Side-chain changes in a minibinder against an antibiotic biosynthesis monooxygenase

The target was an antibiotic biosynthesis monooxygenase from Nocardiaceae. Its site lay near the C-terminus and comprised a helix, the following loop and a strand.

Target sequence: MIAVIAELTIQEGKGADFESVFADLAAQIALHEPGNKQYQLVRSKAEPTSYRIFELYDDAAALELHGKSEHFRAAGQRLAPLLAAAPKIDYFEAV

Starting sequence of the 94-residue binder: SAVLDDLLRRRRAGNLKTAFGYAAFNLARGGASAEEAEELYRLAMEAAKEVKAELEESGAEESEEGLTLEEVDRYIRMLEDGYRQYLEIRRRLQ

Computed backbone of the complex, before any changes:
């Protein structure tokens, strides 16, 4: 099982727009990605423009399917103008 | 690739804020091939540096696309950071 922690920094005043993009994406993942086991957005209490996404996938094939999905590409296009910094993506093996 | 096609389409449409952000996001994910990542980075950086040069030469506060010098510099840093992260991810997978 593969875990991903994505750190996203959102432009000031764009948090609601970003959270809407995430909600739509999460709904599509739930419908189309049986290999995804978690897709949770969290917002930093200390720095509200800072977010994390906690992701779990069955294996590398499930993660690849996610990264190549049309719903993920479409979410990426909506996300792009909201970013304040390059995302930081970390990959983990679940133990 | 679909990511490169999306960048070129947005660049031609004059939506550079979205194009630069999209390029930085896709670089940071680390999923592109080395050739795709290099081309994406090169094209996006070329476009950002062209806008910066135009602003510096004209002295205008904003480009035709509505970008300030500060915004362009931010996008250049985002692209650089995204590509650096791509290279780090690729090393870990080797």
């Amino acid at each position: 099982m593969i875990a991903v922690i994505a750190e996203l920094t959102i432009q000031e005043g764009k948090g609601a727009d970003f959270e809407s993009v995430f909600a739509d994406l999460a709904a599509q993942i739930a419908l189309h990605e049986p290999g995804n086991k978690q897709y949770q957005l969290v917002r930093s209490k200390a720095e509200p423009t800072s977010y994390r996404i906690f992701e779990l996938y069955d294996d590398a094939a499930a993660l690849e399917l996610h990264g190549k999905s049309e719903h993920f590409r479409a979410a990426g296009q909506r996300l792009a103008p909201l970013l304040a910094a390059a995302p930081k993506i970390d990959y983990f093996e679940a133990v | 690739s679909a990511v490169l096609d999306d960048l070129l389409r947005r660049r031609r449409a004059g939506n550079l804020k979205t194009a630069f952000g999209y390029a930085a996001f896709n670089l940071a994910r680390g999923g592109a091939s080395a050739e795709e990542a290099e081309e994406l980075y090169r094209l996006a950086m070329e476009a950002a540096k062209e806008v910066k040069a135009e602003l510096e030469e004209s002295g205008a506060e904003e480009s035709e696309e509505g970008l300030t010098l500060e915004e362009v510099d931010r996008y250049i840093r985002m692209l650089e950071d995204g590509y650096r992260q791509y290279l780090e991810i690729r090393r870990r997978l080797q």

All structures and binding outcomes described here were computed, and none was measured.

At the start, Asp6 in binder helix 1 formed a salt bridge with target Arg73 and a hydrogen bond to target Gln77. Binder helix 2 laid Tyr22, Phe25, Ala28 and Arg29 against the target helix and its surroundings, while helix 4 met the loop and strand through Met78, Gln85 and Ile89. Each design was made from, and compared with, the best so far, called the parent.

1. Think of p.Gly21Arg as a predicted downgrade to binding. Gly21, in binder helix 2, had grazed target Ala80 and Leu83, and the variant could not be placed reliably. A long, charged side chain may have been hard to accommodate beside these nonpolar residues.

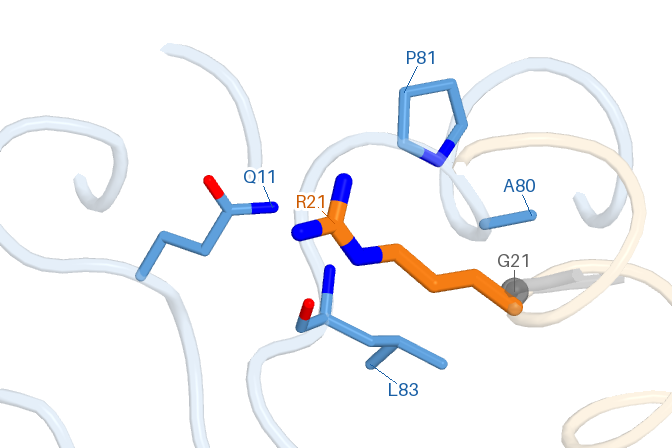
The p.Gly21Arg change, with the old residue in gray, the new in orange, and target Gln11, Ala80, Pro81 and Leu83 in blue. These views use one predicted model apiece and draw its polar contacts as dashes; the text goes by what most predictions agree on, which may be fewer bonds.

2. When p.Met78Phe was introduced, the computed verdict for binding was impairment. Methionine had rested on target loop residues Leu83, Ala84 and Ala85, whereas phenylalanine gave no dependable binding mode. A rigid ring probably followed the loop less well than a flexible chain.

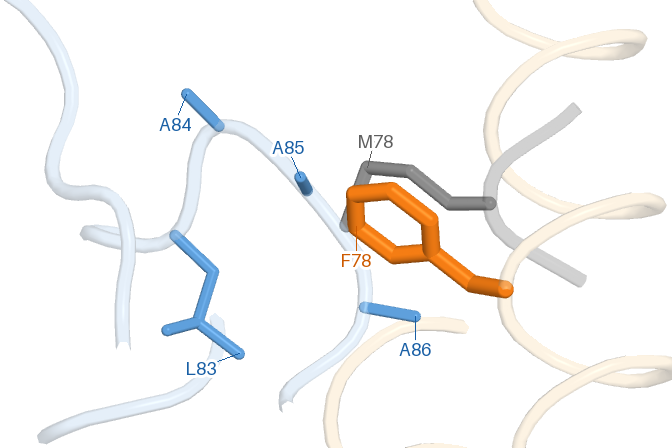
The p.Met78Phe change beside target Leu83, Ala84, Ala85 and Ala86.

3. In the predictions, p.Arg29Thr/p.Gln85Val appeared to compromise binding severely. Binder Arg29 had packed against target Gly67 and Phe72 and hydrogen-bonded to Gly67 and Tyr91. Binder Gln85 had hydrogen-bonded to the target backbone at Pro87 and Ile89. The variant's placement was uncertain. Both new residues are short, β-branched and less suited to helices, but neither change was tested alone.

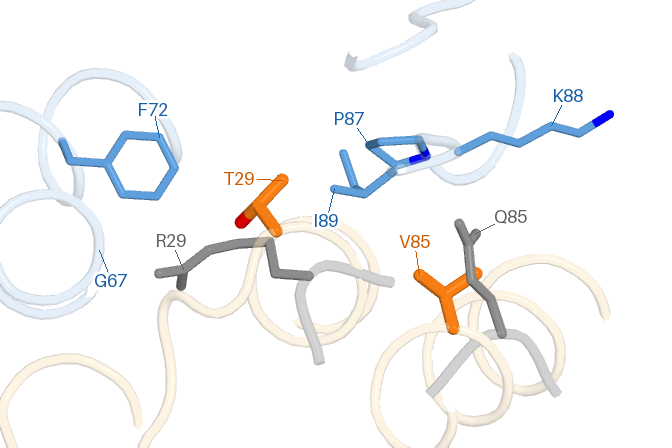
The p.Arg29Thr/p.Gln85Val changes with target Gly67, Phe72, Pro87, Lys88 and Ile89.

4. The p.Tyr22Ser variant was predicted to bind less strongly than the parent. The tyrosine in binder helix 2 had covered target Gly76, Gln77 and Ala80. Serine is small and polar, but no trustworthy complex emerged to show whether lost packing was the cause.

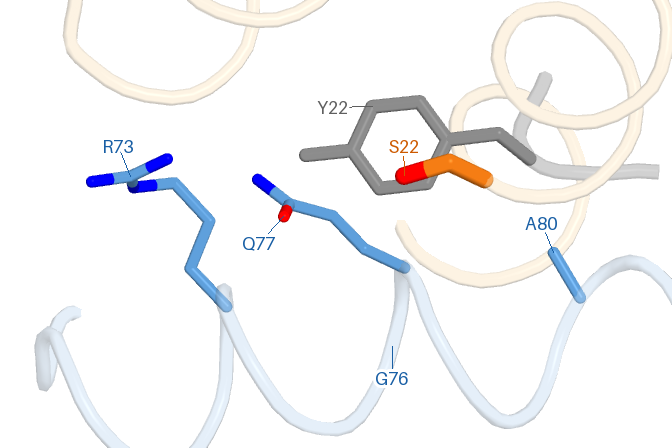
The p.Tyr22Ser change opposite target Arg73, Gly76, Gln77 and Ala80.

5. The pair p.Gly21Leu/p.Ile89Val amounted to a downgrade in modelled binding. Binder Gly21 had lain close to target Ala80 and Leu83, and binder Ile89 against target Tyr91; the new contacts could not be assigned. Either crowding at position 21 or reduced packing at position 89 could have contributed.

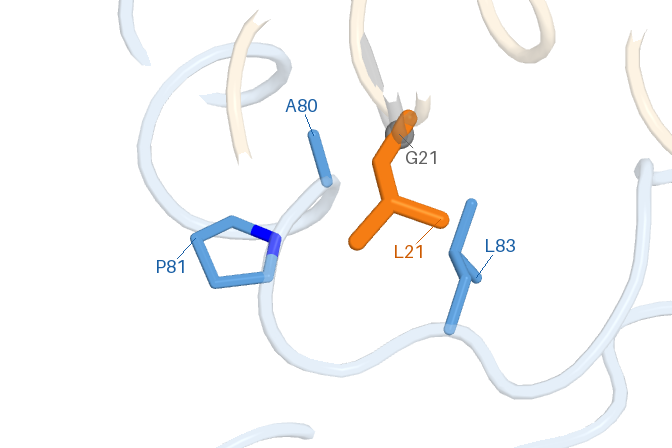
The p.Gly21Leu change near target Ala80, Pro81 and Leu83.

6. With p.Tyr22Gly/p.Arg92Gly, the predicted verdict was essentially no change. Binder Gly22 only brushed target Ala80, and position 92, in helix 4, had no persistent contact before or after. Binder Asp6 and Thr18 gained packing against target Gln77, as did binder Phe25 against target Leu83, while binder Arg29 lost its hydrogen bond to target Gly67. The gains may have offset the missing ring. The parent was retained.

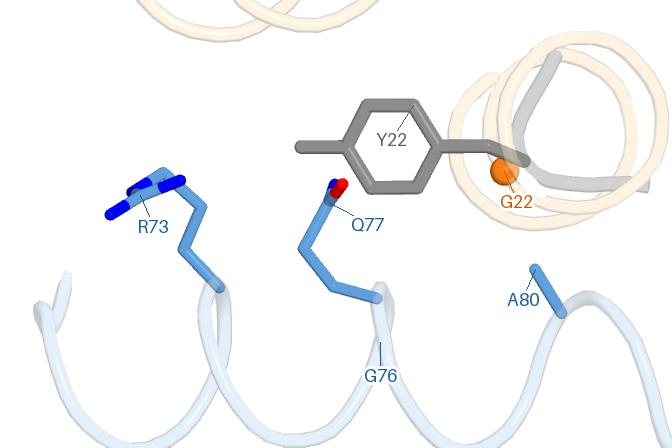
The p.Tyr22Gly change opposite target Arg73, Gly76, Gln77 and Ala80.

7. As modelled, p.Met78Tyr appeared to compromise binding greatly. Methionine's packing along target Leu83 to Ala85 gave way to an unresolved arrangement. This again suggested a poor fit for aromatic rings, perhaps aggravated by a hydroxyl facing nonpolar residues.

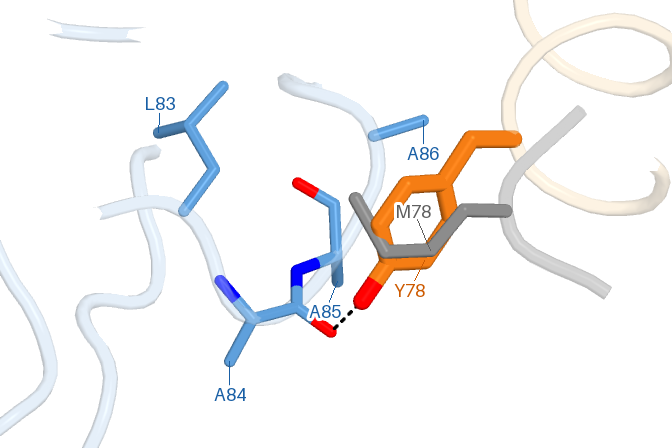
The p.Met78Tyr change beside target Leu83, Ala84, Ala85 and Ala86.

8. The p.Arg29Met variant was expected to bind about as strongly as the parent. Methionine lost the hydrogen bonds to target Gly67 and Tyr91 but packed against target Phe72 and Ile89, and binder Phe25 reached target Leu83. Nonpolar contact apparently made up for polar contact, and the change was not kept.

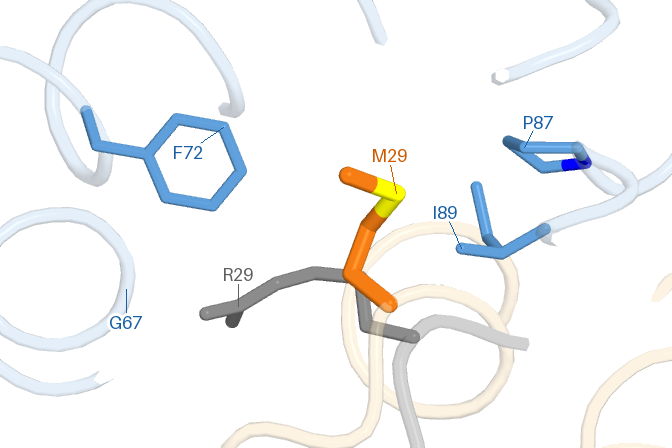
The p.Arg29Met change among target Gly67, Phe72, Pro87 and Ile89.

9. Think of p.Arg74Gln as a downgrade to computed binding. Arg74, in binder helix 4, had only skimmed target Gln11 and Ala84, and the variant had no well-defined position on the target. Such marginal contacts did not explain the loss.

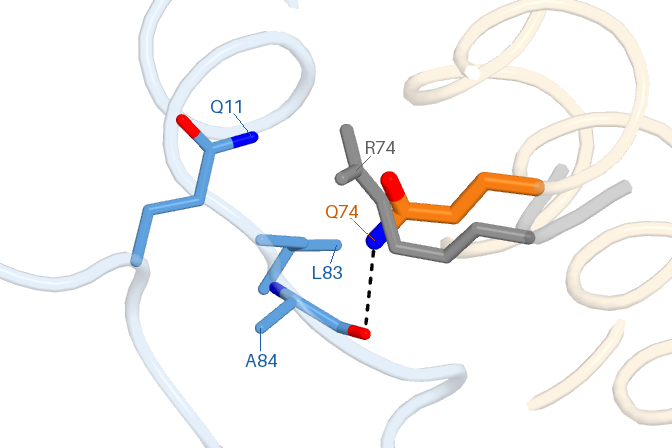
The p.Arg74Gln change near target Gln11, Leu83 and Ala84.

10. When p.Arg74Lys/p.Gly82Ala was introduced, predicted binding stayed about the same. In binder helix 4, Lys74 kept the positive charge but made no lasting contact, and Ala82, like glycine, grazed target Ala86. Binder Met78 gained packing against target Ala86, while binder Ile89 lost it with target Tyr91, possibly an even exchange. The starting design remained the parent.

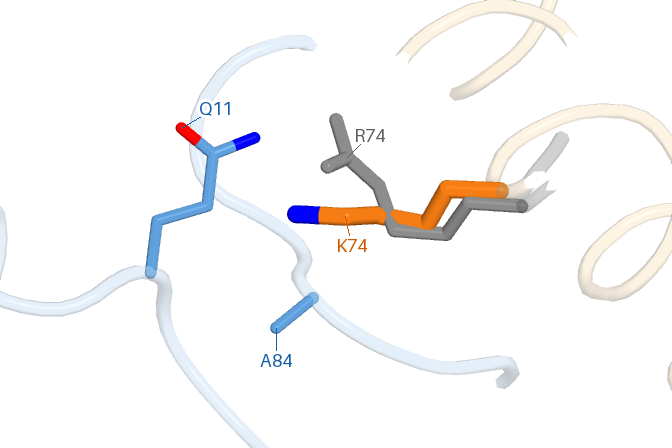
The p.Arg74Lys change near target Gln11 and Ala84.

11. In the predictions, p.Arg29Gln appeared neutral. Glutamine preserved the packing against target Phe72 and the backbone hydrogen bond to target Tyr91, but no longer reached Gly67. Binder Phe25 gained contact with target Leu83, perhaps balancing this and the loss of the salt bridge from binder Asp6 to target Arg73. The parent was unchanged.

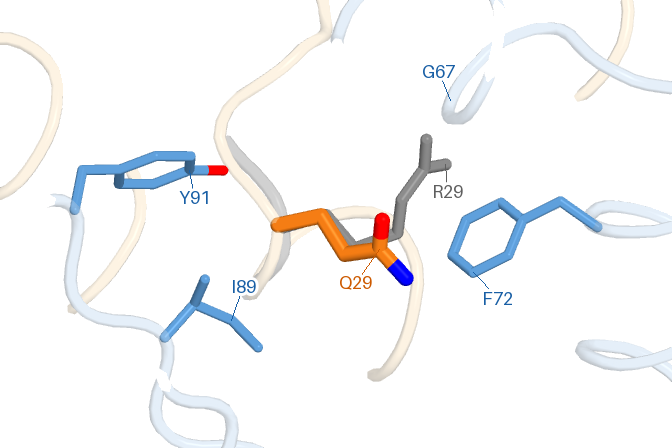
The p.Arg29Gln change among target Gly67, Phe72, Ile89 and Tyr91.

12. The p.Lys17Arg variant was predicted to bind more strongly than the parent, and replaced it. Lysine, in binder helix 2, had made no consistent contact, whereas arginine just reached target Ala80 and Pro81. Its longer side chain and flat guanidinium group may have helped, although so light a contact was at best a partial explanation.

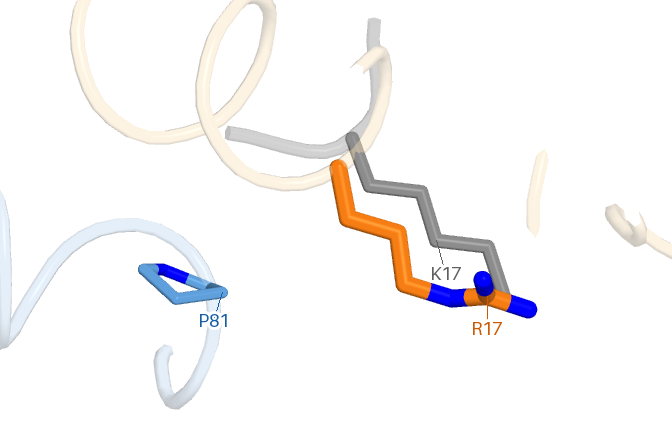
The p.Lys17Arg change near target Pro81.

13. The change p.Leu93Met counted as neutral for modelled binding and was not kept. At the end of binder helix 4, neither hydrophobic side chain engaged the target steadily, which probably explained the indifference.

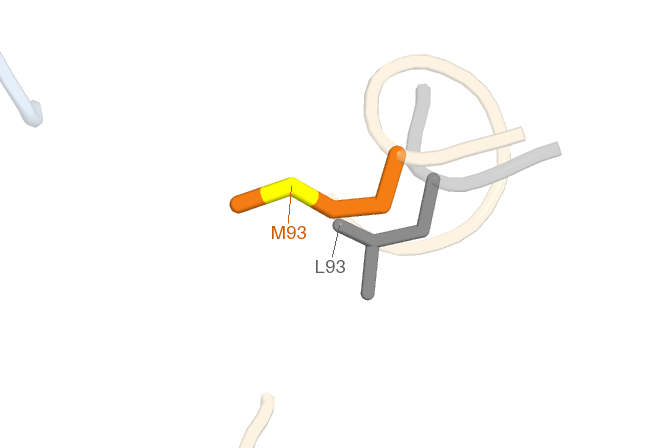
The p.Leu93Met change, with no target residue near enough to be drawn.

14. When p.Arg29Gln/p.Gly82Ala was introduced, the computed verdict was improvement, and both changes joined Arg17 in the parent. Binder Gln29 stayed against target Phe72 without the hydrogen bond to Gly67. Binder Ala82 still only grazed target Ala86, but binder Met78 now packed there. Alanine may have steadied helix 4. However, each change had appeared in a neutral design on the earlier parent, so neither could be credited alone.

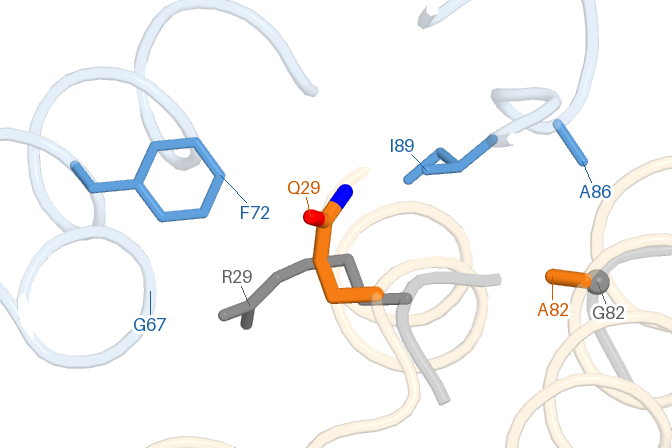
The p.Arg29Gln/p.Gly82Ala changes with target Gly67, Phe72, Ala86 and Ile89.

15. As modelled, p.Arg10Met appeared to boost binding greatly, and it was carried forward. Arginine, in binder helix 1, had scarcely met target Gln77, whereas methionine packed against it. Target Arg73 also gained packing with binder Ala2 and a salt bridge with binder Asp6, which the parent had lacked. Removing a positive charge plausibly let helix 1 settle closer to that target arginine.

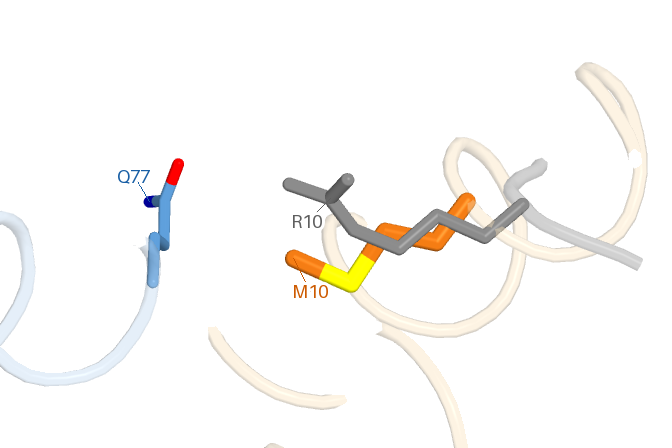
The p.Arg10Met change beside target Gln77.

16. The p.Gly21Trp/p.Met78Leu variant was predicted to bind far less strongly than the parent. Binder Gly21 had bordered target Ala80 and Leu83, and binder Met78 had spanned target Leu83 to Ala86. No credible complex was obtained. Tryptophan's bulk or leucine's branching may have disturbed the fit around Leu83, but their effects were not separated.

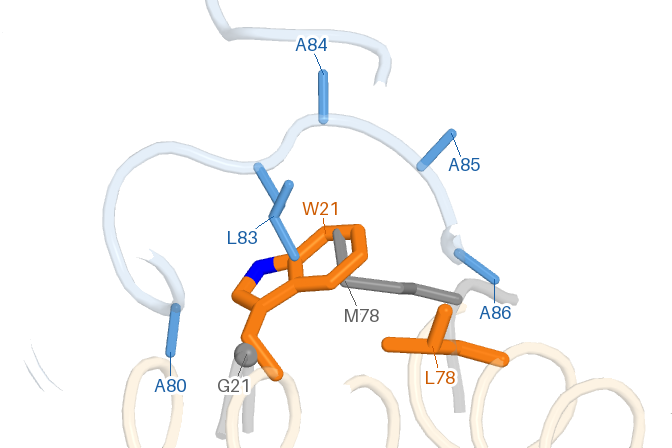
The p.Gly21Trp/p.Met78Leu changes with target Ala80 and Leu83 to Ala86.

17. Think of p.Gln85Ile as neutral for predicted binding. Glutamine had hydrogen-bonded to the target backbone at Pro87 and Ile89 and packed against Lys88. Isoleucine touched target Ala86, Pro87 and Lys88 only lightly. The bonds may have brought little net benefit, since polar groups must shed water to form them. The parent was retained.

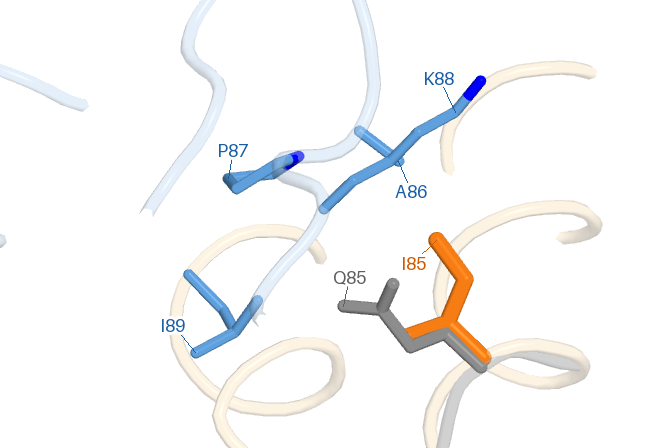
The p.Gln85Ile change beside target Ala86, Pro87, Lys88 and Ile89.

The best overall was design 15, which carried p.Arg10Met/p.Lys17Arg/p.Arg29Gln/p.Gly82Ala. Its predicted binding was far better than that of the starting design, and its interface was modelled with confidence.

Final sequence: SAVLDDLLRMRRAGNLRTAFGYAAFNLAQGGASAEEAEELYRLAMEAAKEVKAELEESGAEESEEGLTLEEVDRYIRMLEDAYRQYLEIRRRLQ

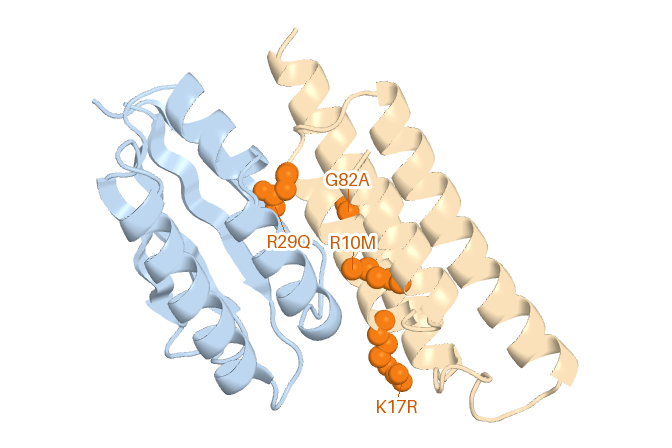
The final complex, with the target in pale blue, the binder in pale orange and side chains that differ from the start as orange spheres.

Against the target helix, the predictions favored an acidic residue at binder position 6 and methionine rather than arginine at 10, together engaging target Arg73 and Gln77. Binder Tyr22 and Phe25 supplied aromatic packing around target Gly76, although Tyr22 was dispensable in one double change and Phe25 was never varied. Arginine was preferred to lysine at binder position 17. Along the target loop, the predictions favored flexible methionine at binder position 78, with alanine at 82 when paired with glutamine at 29. Position 29 accepted several long side chains that reached target Phe72, and binder Gln85 hydrogen-bonded to the target backbone but could give way to isoleucine. The predictions disfavored aromatic rings at binder position 78, serine at 22, glutamine at 74, threonine at 29 combined with valine at 85, and every design that enlarged Gly21.